Antibody variants against bacterial Partition protein C

The target is Partition protein C: MQNMTLKQLRTTHAVGGLVAAQIIGQGQSFVVTADARTGVRVVLVRNSDGQPRMFSDAETALKLLRNVGFVHVTAELSYWRPEQAEITNKRKAS

The starting antibody Fv, numbered sequentially along each chain: VH: QVQLVQSGAEVKKPGASVKVSCKGSGYTFTFSLMHWVRQAPGQRLEWIGEIDLFDDKTKYNQKFKGRVTLTVDISASTAYMELSSLRSEDTAVYYCARIGVYDSSGNPEHIWGQGTLVTVSS VL: DVVMTQSPLSLPVTPGEPASISCRSSQSLLEQLGINFLNWYLQKPGQSPQLLIHGGSNRASGVPDRFSGSGSGTDFTLKISRVEAEDVGVYYCMQLFSDPSTFGQGTKVEIK

Here is the predicted structure of the unmutated complex.
Amino acid sequence: MQNMTLKQLRTTHAVGGLVAAQIIGQGQSFVVTADARTGVRVVLVRNSDGQPRMFSDAETALKLLRNVGFVHVTAELSYWRPEQAEITNKRKAS
Amino acid sequence: QVQLVQSGAEVKKPGASVKVSCKGSGYTFTFSLMHWVRQAPGQRLEWIGEIDLFDDKTKYNQKFKGRVTLTVDISASTAYMELSSLRSEDTAVYYCARIGVYDSSGNPEHIWGQGTLVTVSS
Amino acid sequence: DVVMTQSPLSLPVTPGEPASISCRSSQSLLEQLGINFLNWYLQKPGQSPQLLIHGGSNRASGVPDRFSGSGSGTDFTLKISRVEAEDVGVYYCMQLFSDPSTFGQGTKVEIK
């Protein structure tokens, strides 16, 4: 699996290089992936540190993919654990 | 389907400004980049810049930096390109274009406006 | 800027005969995932450009199979196996690899 920043995702999609997109649940978060026409799967990463960008909710991930230009997105929920978000999602404020 | 309809032809004097509108229809207006491209008579197509319709972030070809401003009015589903300090070499057809639009089968589809002729003459 | 060079710039063709258009870039358009950042457009008389080929070799939706794209890196070719009257217009290659995106000069295809 290869890494792409949002800028790379946009430009690769603009030439038709990405043929599918997914949001993949991992614990209480989602990561965004896409499939290149060449068969390689890529993961959306943060430009600052190159680590996978984690989304705390599916709507934000879907809005990002829609902004890139995807009209079909697959959700993979096998490892999504939404019930843990309230227990482990401790705010650092207060 | 998504369509882009641009404003009508304009005649301007050197030093003036022009603002070309590009009205979109369809559900995807706010979810992609709007590109602007021009074509002077007998010349190749030339990329001017782009605006992200979701967050208004812009990127400009350095050739036009300082003279071009791209904006969007989401409530009117309309993008705008304003070019200031016009010169005779700015006489061209100006196009708006959506890149990254896909049809219902998931195939790439690029949507271009019909073009707007801007003539700069004394 | 990446310079895109097309040849020929004018291509008169007899209907039913093949046509071939070359596009060369000043730097490779091949991304490490094996994707070429090169599109082909047709601008028919009086119309805005329309996408023919994306990624160097993939036909856009609704484009007849007589159009094909080939090549990689710096050298790309658009072929029309049998030119029809509706194919007249100016053909452009466009690179999307590096900012600013740039176009070739255009190749005018016309019926002789």

All structures and changes in binding described here come from computation, and none from measurement.

1. What does heavy-chain H110N do in CDR-H3? Result: The mutant is far less likely to bind than the start, by the model. The histidine only grazes target A14, yet with asparagine the antibody cannot be placed reliably. So slight a contact does not explain the loss.

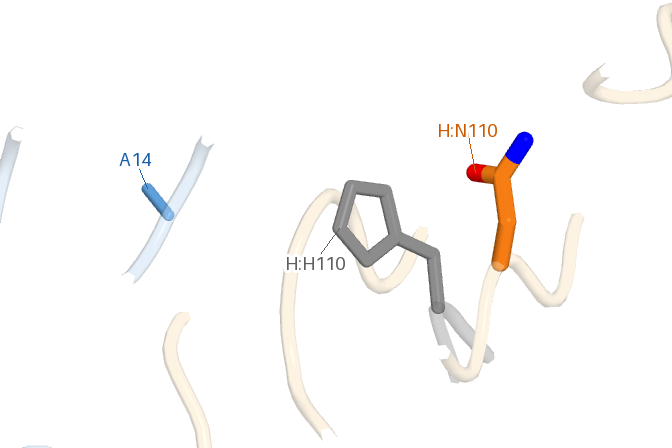
Heavy-chain H110N near target A14, with the old side chain gray, the new one orange and the target blue. Dashes in these pictures mark polar contacts in a single prediction; the text goes by what most predictions agree on, which may be fewer bonds.

2. How does light-chain N39I fare in CDR-L1? Result: The modelled interface improves greatly, and this becomes the running best. Asparagine only skims target A14 and V15, whereas isoleucine rests against V15. Light-chain L96 also gains contact with target A14, and heavy-chain L33 with target R10. A hydrophobic side chain probably suits the nonpolar alanine and valine better than a polar amide does.

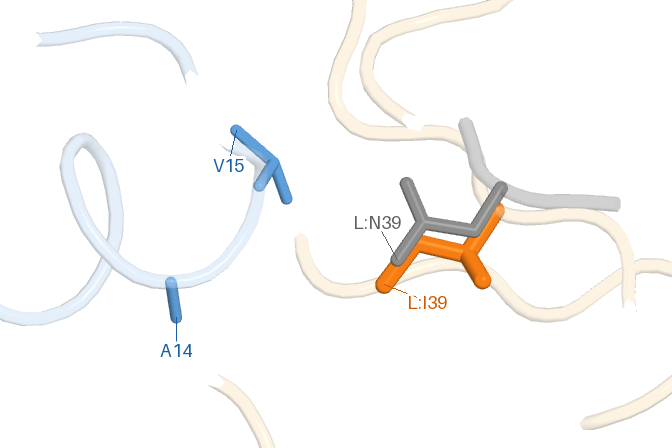
Light-chain N39I beside target A14 and V15.

3. What about light-chain F37P in the same loop? Result: The calculation strongly disfavors it. Phenylalanine covers target T11, T12 and V15, while proline only brushes T11 and V15. Heavy-chain Y102 rearranges its contacts, and heavy-chain D52 loses its salt bridge to target R10. Proline seems too small to cover this stretch of helix, and may also distort the loop.

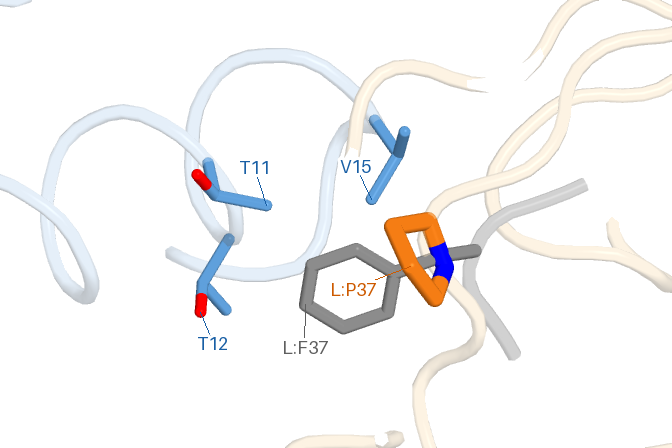
Light-chain F37P with target T11, T12 and V15.

4. What happens when heavy-chain F31G removes a CDR-H1 side chain? Result: The mutant is more likely to bind, by the model, and is carried forward. The ring's packing against target R66 and N67 gives way to a hydrogen bond between the glycine and R66 backbones. Heavy-chain T30 now meets target V71, and heavy-chain S32 engages target R10 and N67, although heavy-chain L33 and D52 let go of target R10 and N67, respectively. Glycine plausibly lets the loop settle closer.

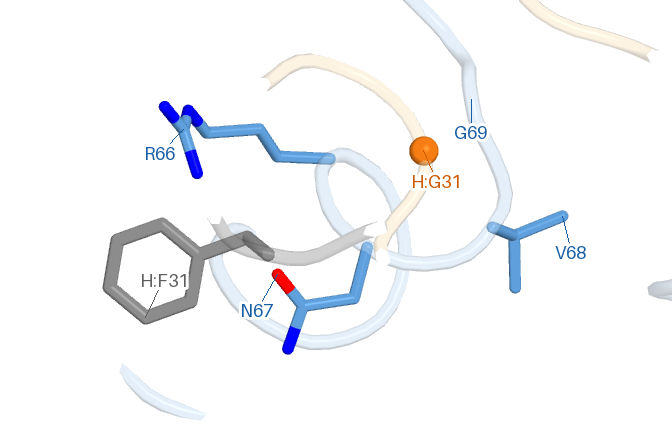
Heavy-chain F31G near target R66 to G69, with the old binder laid onto the new pose.

5. How does heavy-chain F54K in CDR-H2 compare? Result: The modelled interface deteriorates sharply. Phenylalanine lies against target N67, which lysine hardly contacts, and heavy-chain S32 stops packing there too. A flexible, charged side chain appears to be a poor substitute for the flat ring.

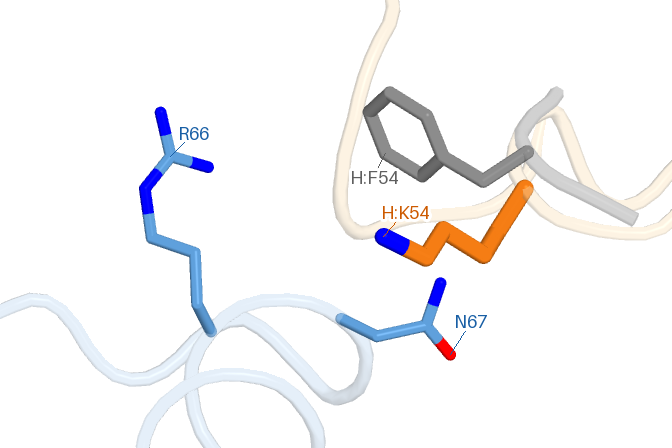
Heavy-chain F54K beside target R66 and N67.

6. What does heavy-chain D52Y do in that loop? Result: Binding is much less likely, by the model. Aspartate forms a salt bridge with target R10, whereas neutral tyrosine merely leans on it. Heavy-chain D55 takes up the charge pairing, but heavy-chain T30, G31 and S32 lose contacts. The ring may crowd CDR-H1 out of position.

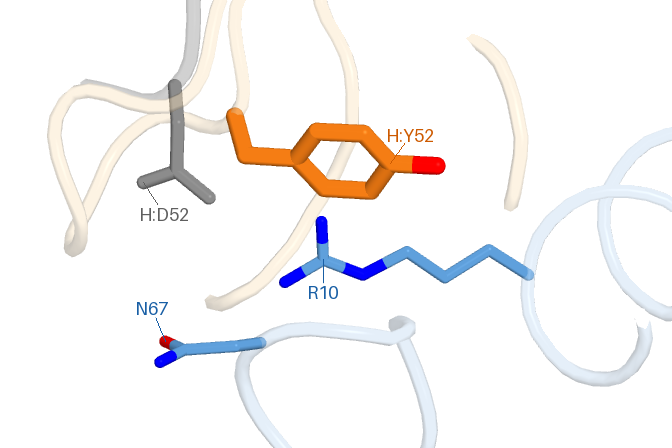
Heavy-chain D52Y with target R10 and N67.

7. What follows from heavy-chain G106Y in CDR-H3? Result: This replacement is heavily disfavored by the calculation. Glycine lightly touches target V71 and H72, while tyrosine lies against V19, A20 and F70, and its loop gains hydrogen bonds. However, heavy-chain T30, G31 and S32 lose their holds on target V71, R66 and R10, which apparently outweighs the gains.

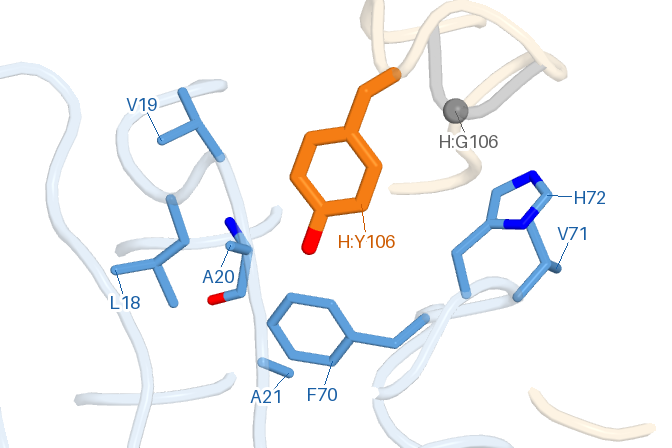
Heavy-chain G106Y among target L18 to A21 and F70 to H72.

8. How does light-chain I35A in CDR-L1 turn out? Result: The model rates the mutant far less likely to bind. Isoleucine sits against target G17, and alanine yields no dependable arrangement of the complex. Because glycine has no side chain, the antibody may need a longer one to fill the gap.

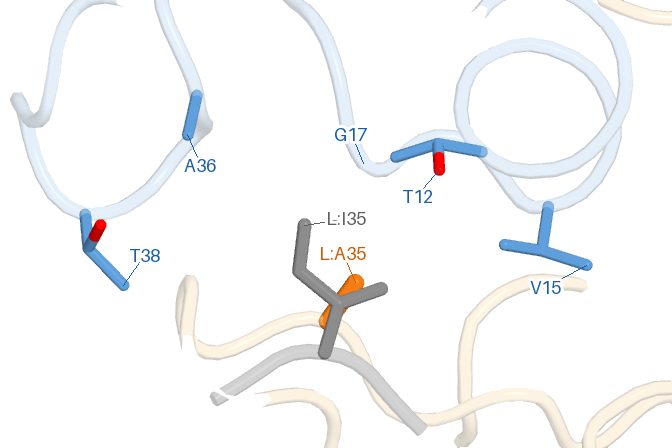
Light-chain I35A with target G17 and nearby T12, V15, A36 and T38.

9. What if heavy-chain G106V puts valine into CDR-H3? Result: The modelled interface deteriorates greatly. Glycine's faint contacts with target V71 and H72 give way to packing against V19 and a backbone hydrogen bond to R37. Other packing appears, but the same CDR-H1 contacts vanish as with tyrosine. Glycine's small size or flexibility may let both loops engage together.

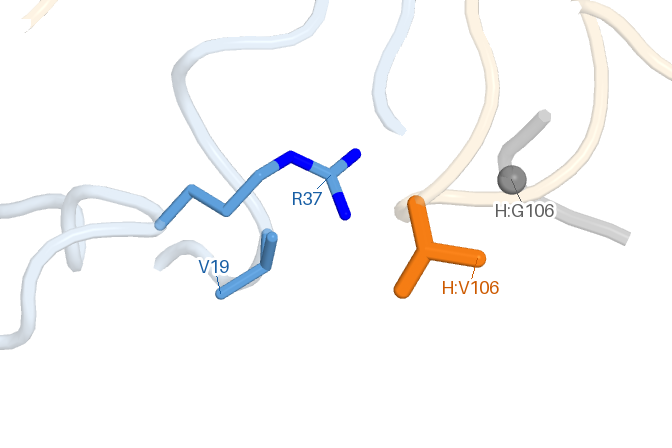
Heavy-chain G106V near target V19 and R37, with the old binder laid onto the new pose.

10. What is the effect of light-chain L96V in CDR-L3? Result: It is disfavored by the calculation. Leucine spans target A14 and V15, but the shorter valine keeps only V15. Heavy-chain Y102 gains a hydrogen bond to the target G16 backbone, which seems not to repay the lost nonpolar contact.

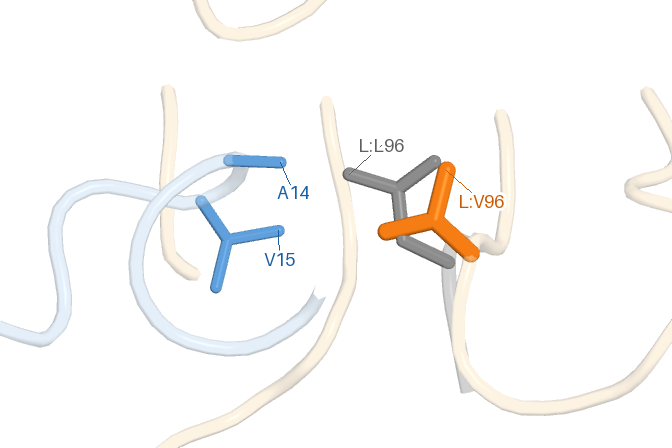
Light-chain L96V beside target A14 and V15.

11. What is the effect of light-chain E31D in CDR-L1? Result: The calculation favors it, making it the running best. Glutamate grazes target M4, and aspartate grazes both M4 and T12. Light-chain L33 also gains packing against target A36. The shorter acid may help the loop seat, though these small changes offer only a partial explanation.

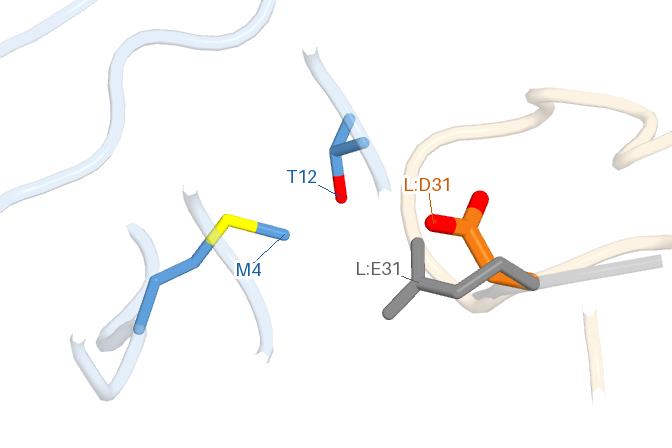
Light-chain E31D with target M4 and T12.

12. How does heavy-chain S32L fare in CDR-H1? Result: The modelled interface deteriorates. Serine hydrogen-bonds to target R10 and the N67 backbone, while leucine retains only the packing against N67. Heavy-chain T30 and G31 lose contacts too, suggesting that a small polar residue helps anchor this loop.

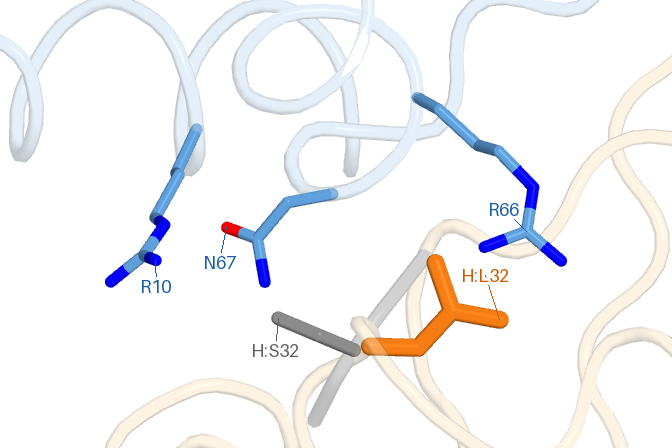
Heavy-chain S32L with target R10, R66 and N67.

13. What does heavy-chain S105G do in CDR-H3? Result: The mutant is about as likely to bind, by the model, and the running best keeps serine. Either residue only brushes target H72, so the hydroxyl appears to add little. Light-chain L33 loses its contact with target A36 at no evident cost.

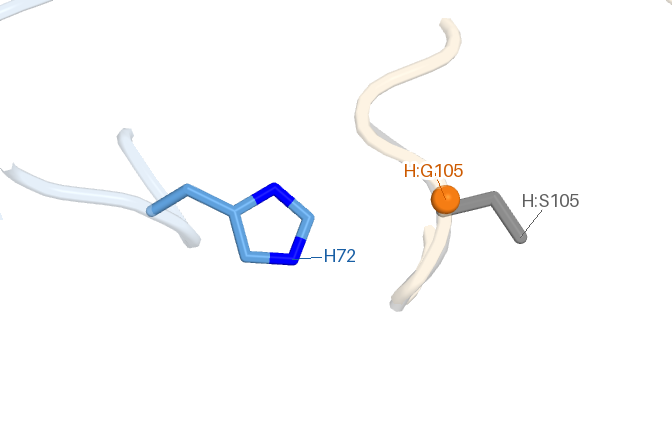
Heavy-chain S105G beside target H72.

14. What happens with heavy-chain H110D? Result: The calculation disfavors it by a wide margin. Histidine's light touch on target A14 is gone, and aspartate finds no lasting partner. The antibody shifts, pairing heavy-chain E50 with target K7 but losing contacts from heavy-chain T30 and G31. Together with the asparagine mutant, this suggests that histidine supports the shape of CDR-H3.

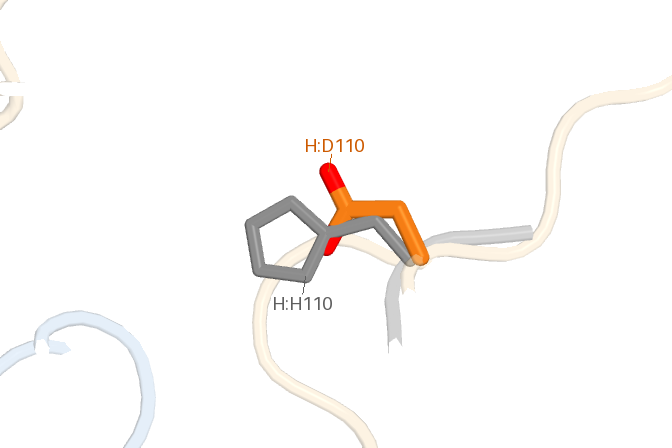
Heavy-chain H110D, with the old binder laid onto the new pose and no target residue near enough to draw.

15. How does heavy-chain D52W compare? Result: The modelled interface deteriorates severely. Like tyrosine, tryptophan trades the salt bridge with target R10 for packing, and heavy-chain D55 pairs with the arginine instead. Contacts form at target A14, but heavy-chain T30 and S32 lose others. Both aromatic replacements point to a preference for a small acid here.

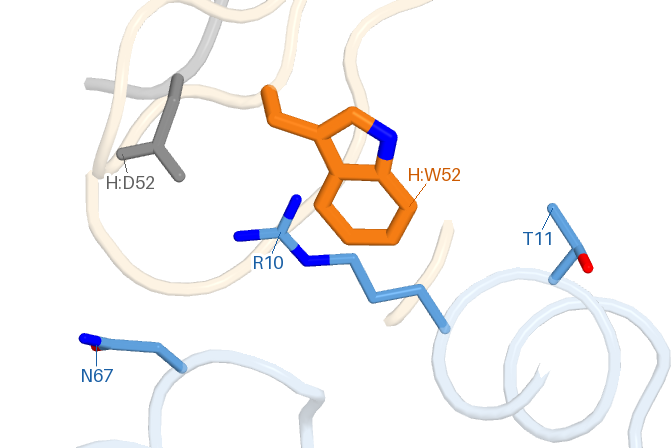
Heavy-chain D52W with target R10, T11 and N67.

16. What about heavy-chain T30R in CDR-H1? Result: Binding becomes less likely, by the model. Threonine nestles against target R66, G69 and V71, whereas arginine only skims N67. Heavy-chain G31 and S32 lose hydrogen bonds, though CDR-H3 gains some to the target A14 backbone. Arginine may be too long, or repelled by target R66.

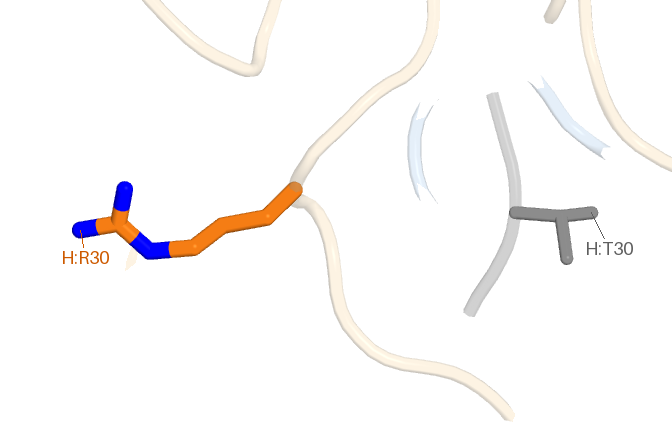
Heavy-chain T30R, with the old binder laid onto the new pose and no target residue near enough to draw.

The best design overall combines heavy-chain F31G with light-chain E31D/N39I. Its interface is confidently predicted, and by the model it is far more likely to bind than the start.

Its sequence is: VH: QVQLVQSGAEVKKPGASVKVSCKGSGYTFTGSLMHWVRQAPGQRLEWIGEIDLFDDKTKYNQKFKGRVTLTVDISASTAYMELSSLRSEDTAVYYCARIGVYDSSGNPEHIWGQGTLVTVSS VL: DVVMTQSPLSLPVTPGEPASISCRSSQSLLDQLGINFLIWYLQKPGQSPQLLIHGGSNRASGVPDRFSGSGSGTDFTLKISRVEAEDVGVYYCMQLFSDPSTFGQGTKVEIK

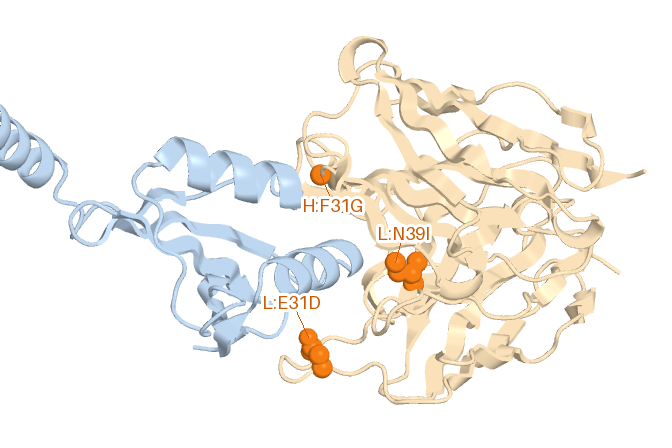
The final complex, with the target pale blue, the binder pale orange, and heavy-chain F31G and light-chain E31D/N39I marked by orange spheres.

The predictions favor a binder that covers target T11, T12, A14, V15 and G17 with sizeable hydrophobic side chains, here light-chain I35, F37, I39 and L96. Nearby, they prefer aspartate to glutamate at light-chain position 31.

Around target R10, R66 and N67, they favor compact residues and well-placed polar groups: heavy-chain T30 for packing, G31 for a close backbone approach, S32 for hydrogen bonds and D52 for the salt bridge, with aromatic F54 alongside. Heavy-chain Y102 on target H13, light-chain L33 on the target's strands and light-chain D99 on target K7 also form part of the modelled interface, though no replacement tests them.

The calculations argue against shortening the tested light-chain hydrophobic residues, adding bulk at heavy-chain positions 30 to 32, 52 or 106, putting lysine at heavy-chain 54, or exchanging heavy-chain H110 for asparagine or aspartate. In these mutants, new contacts elsewhere never make up for a predicted loosening of CDR-H1.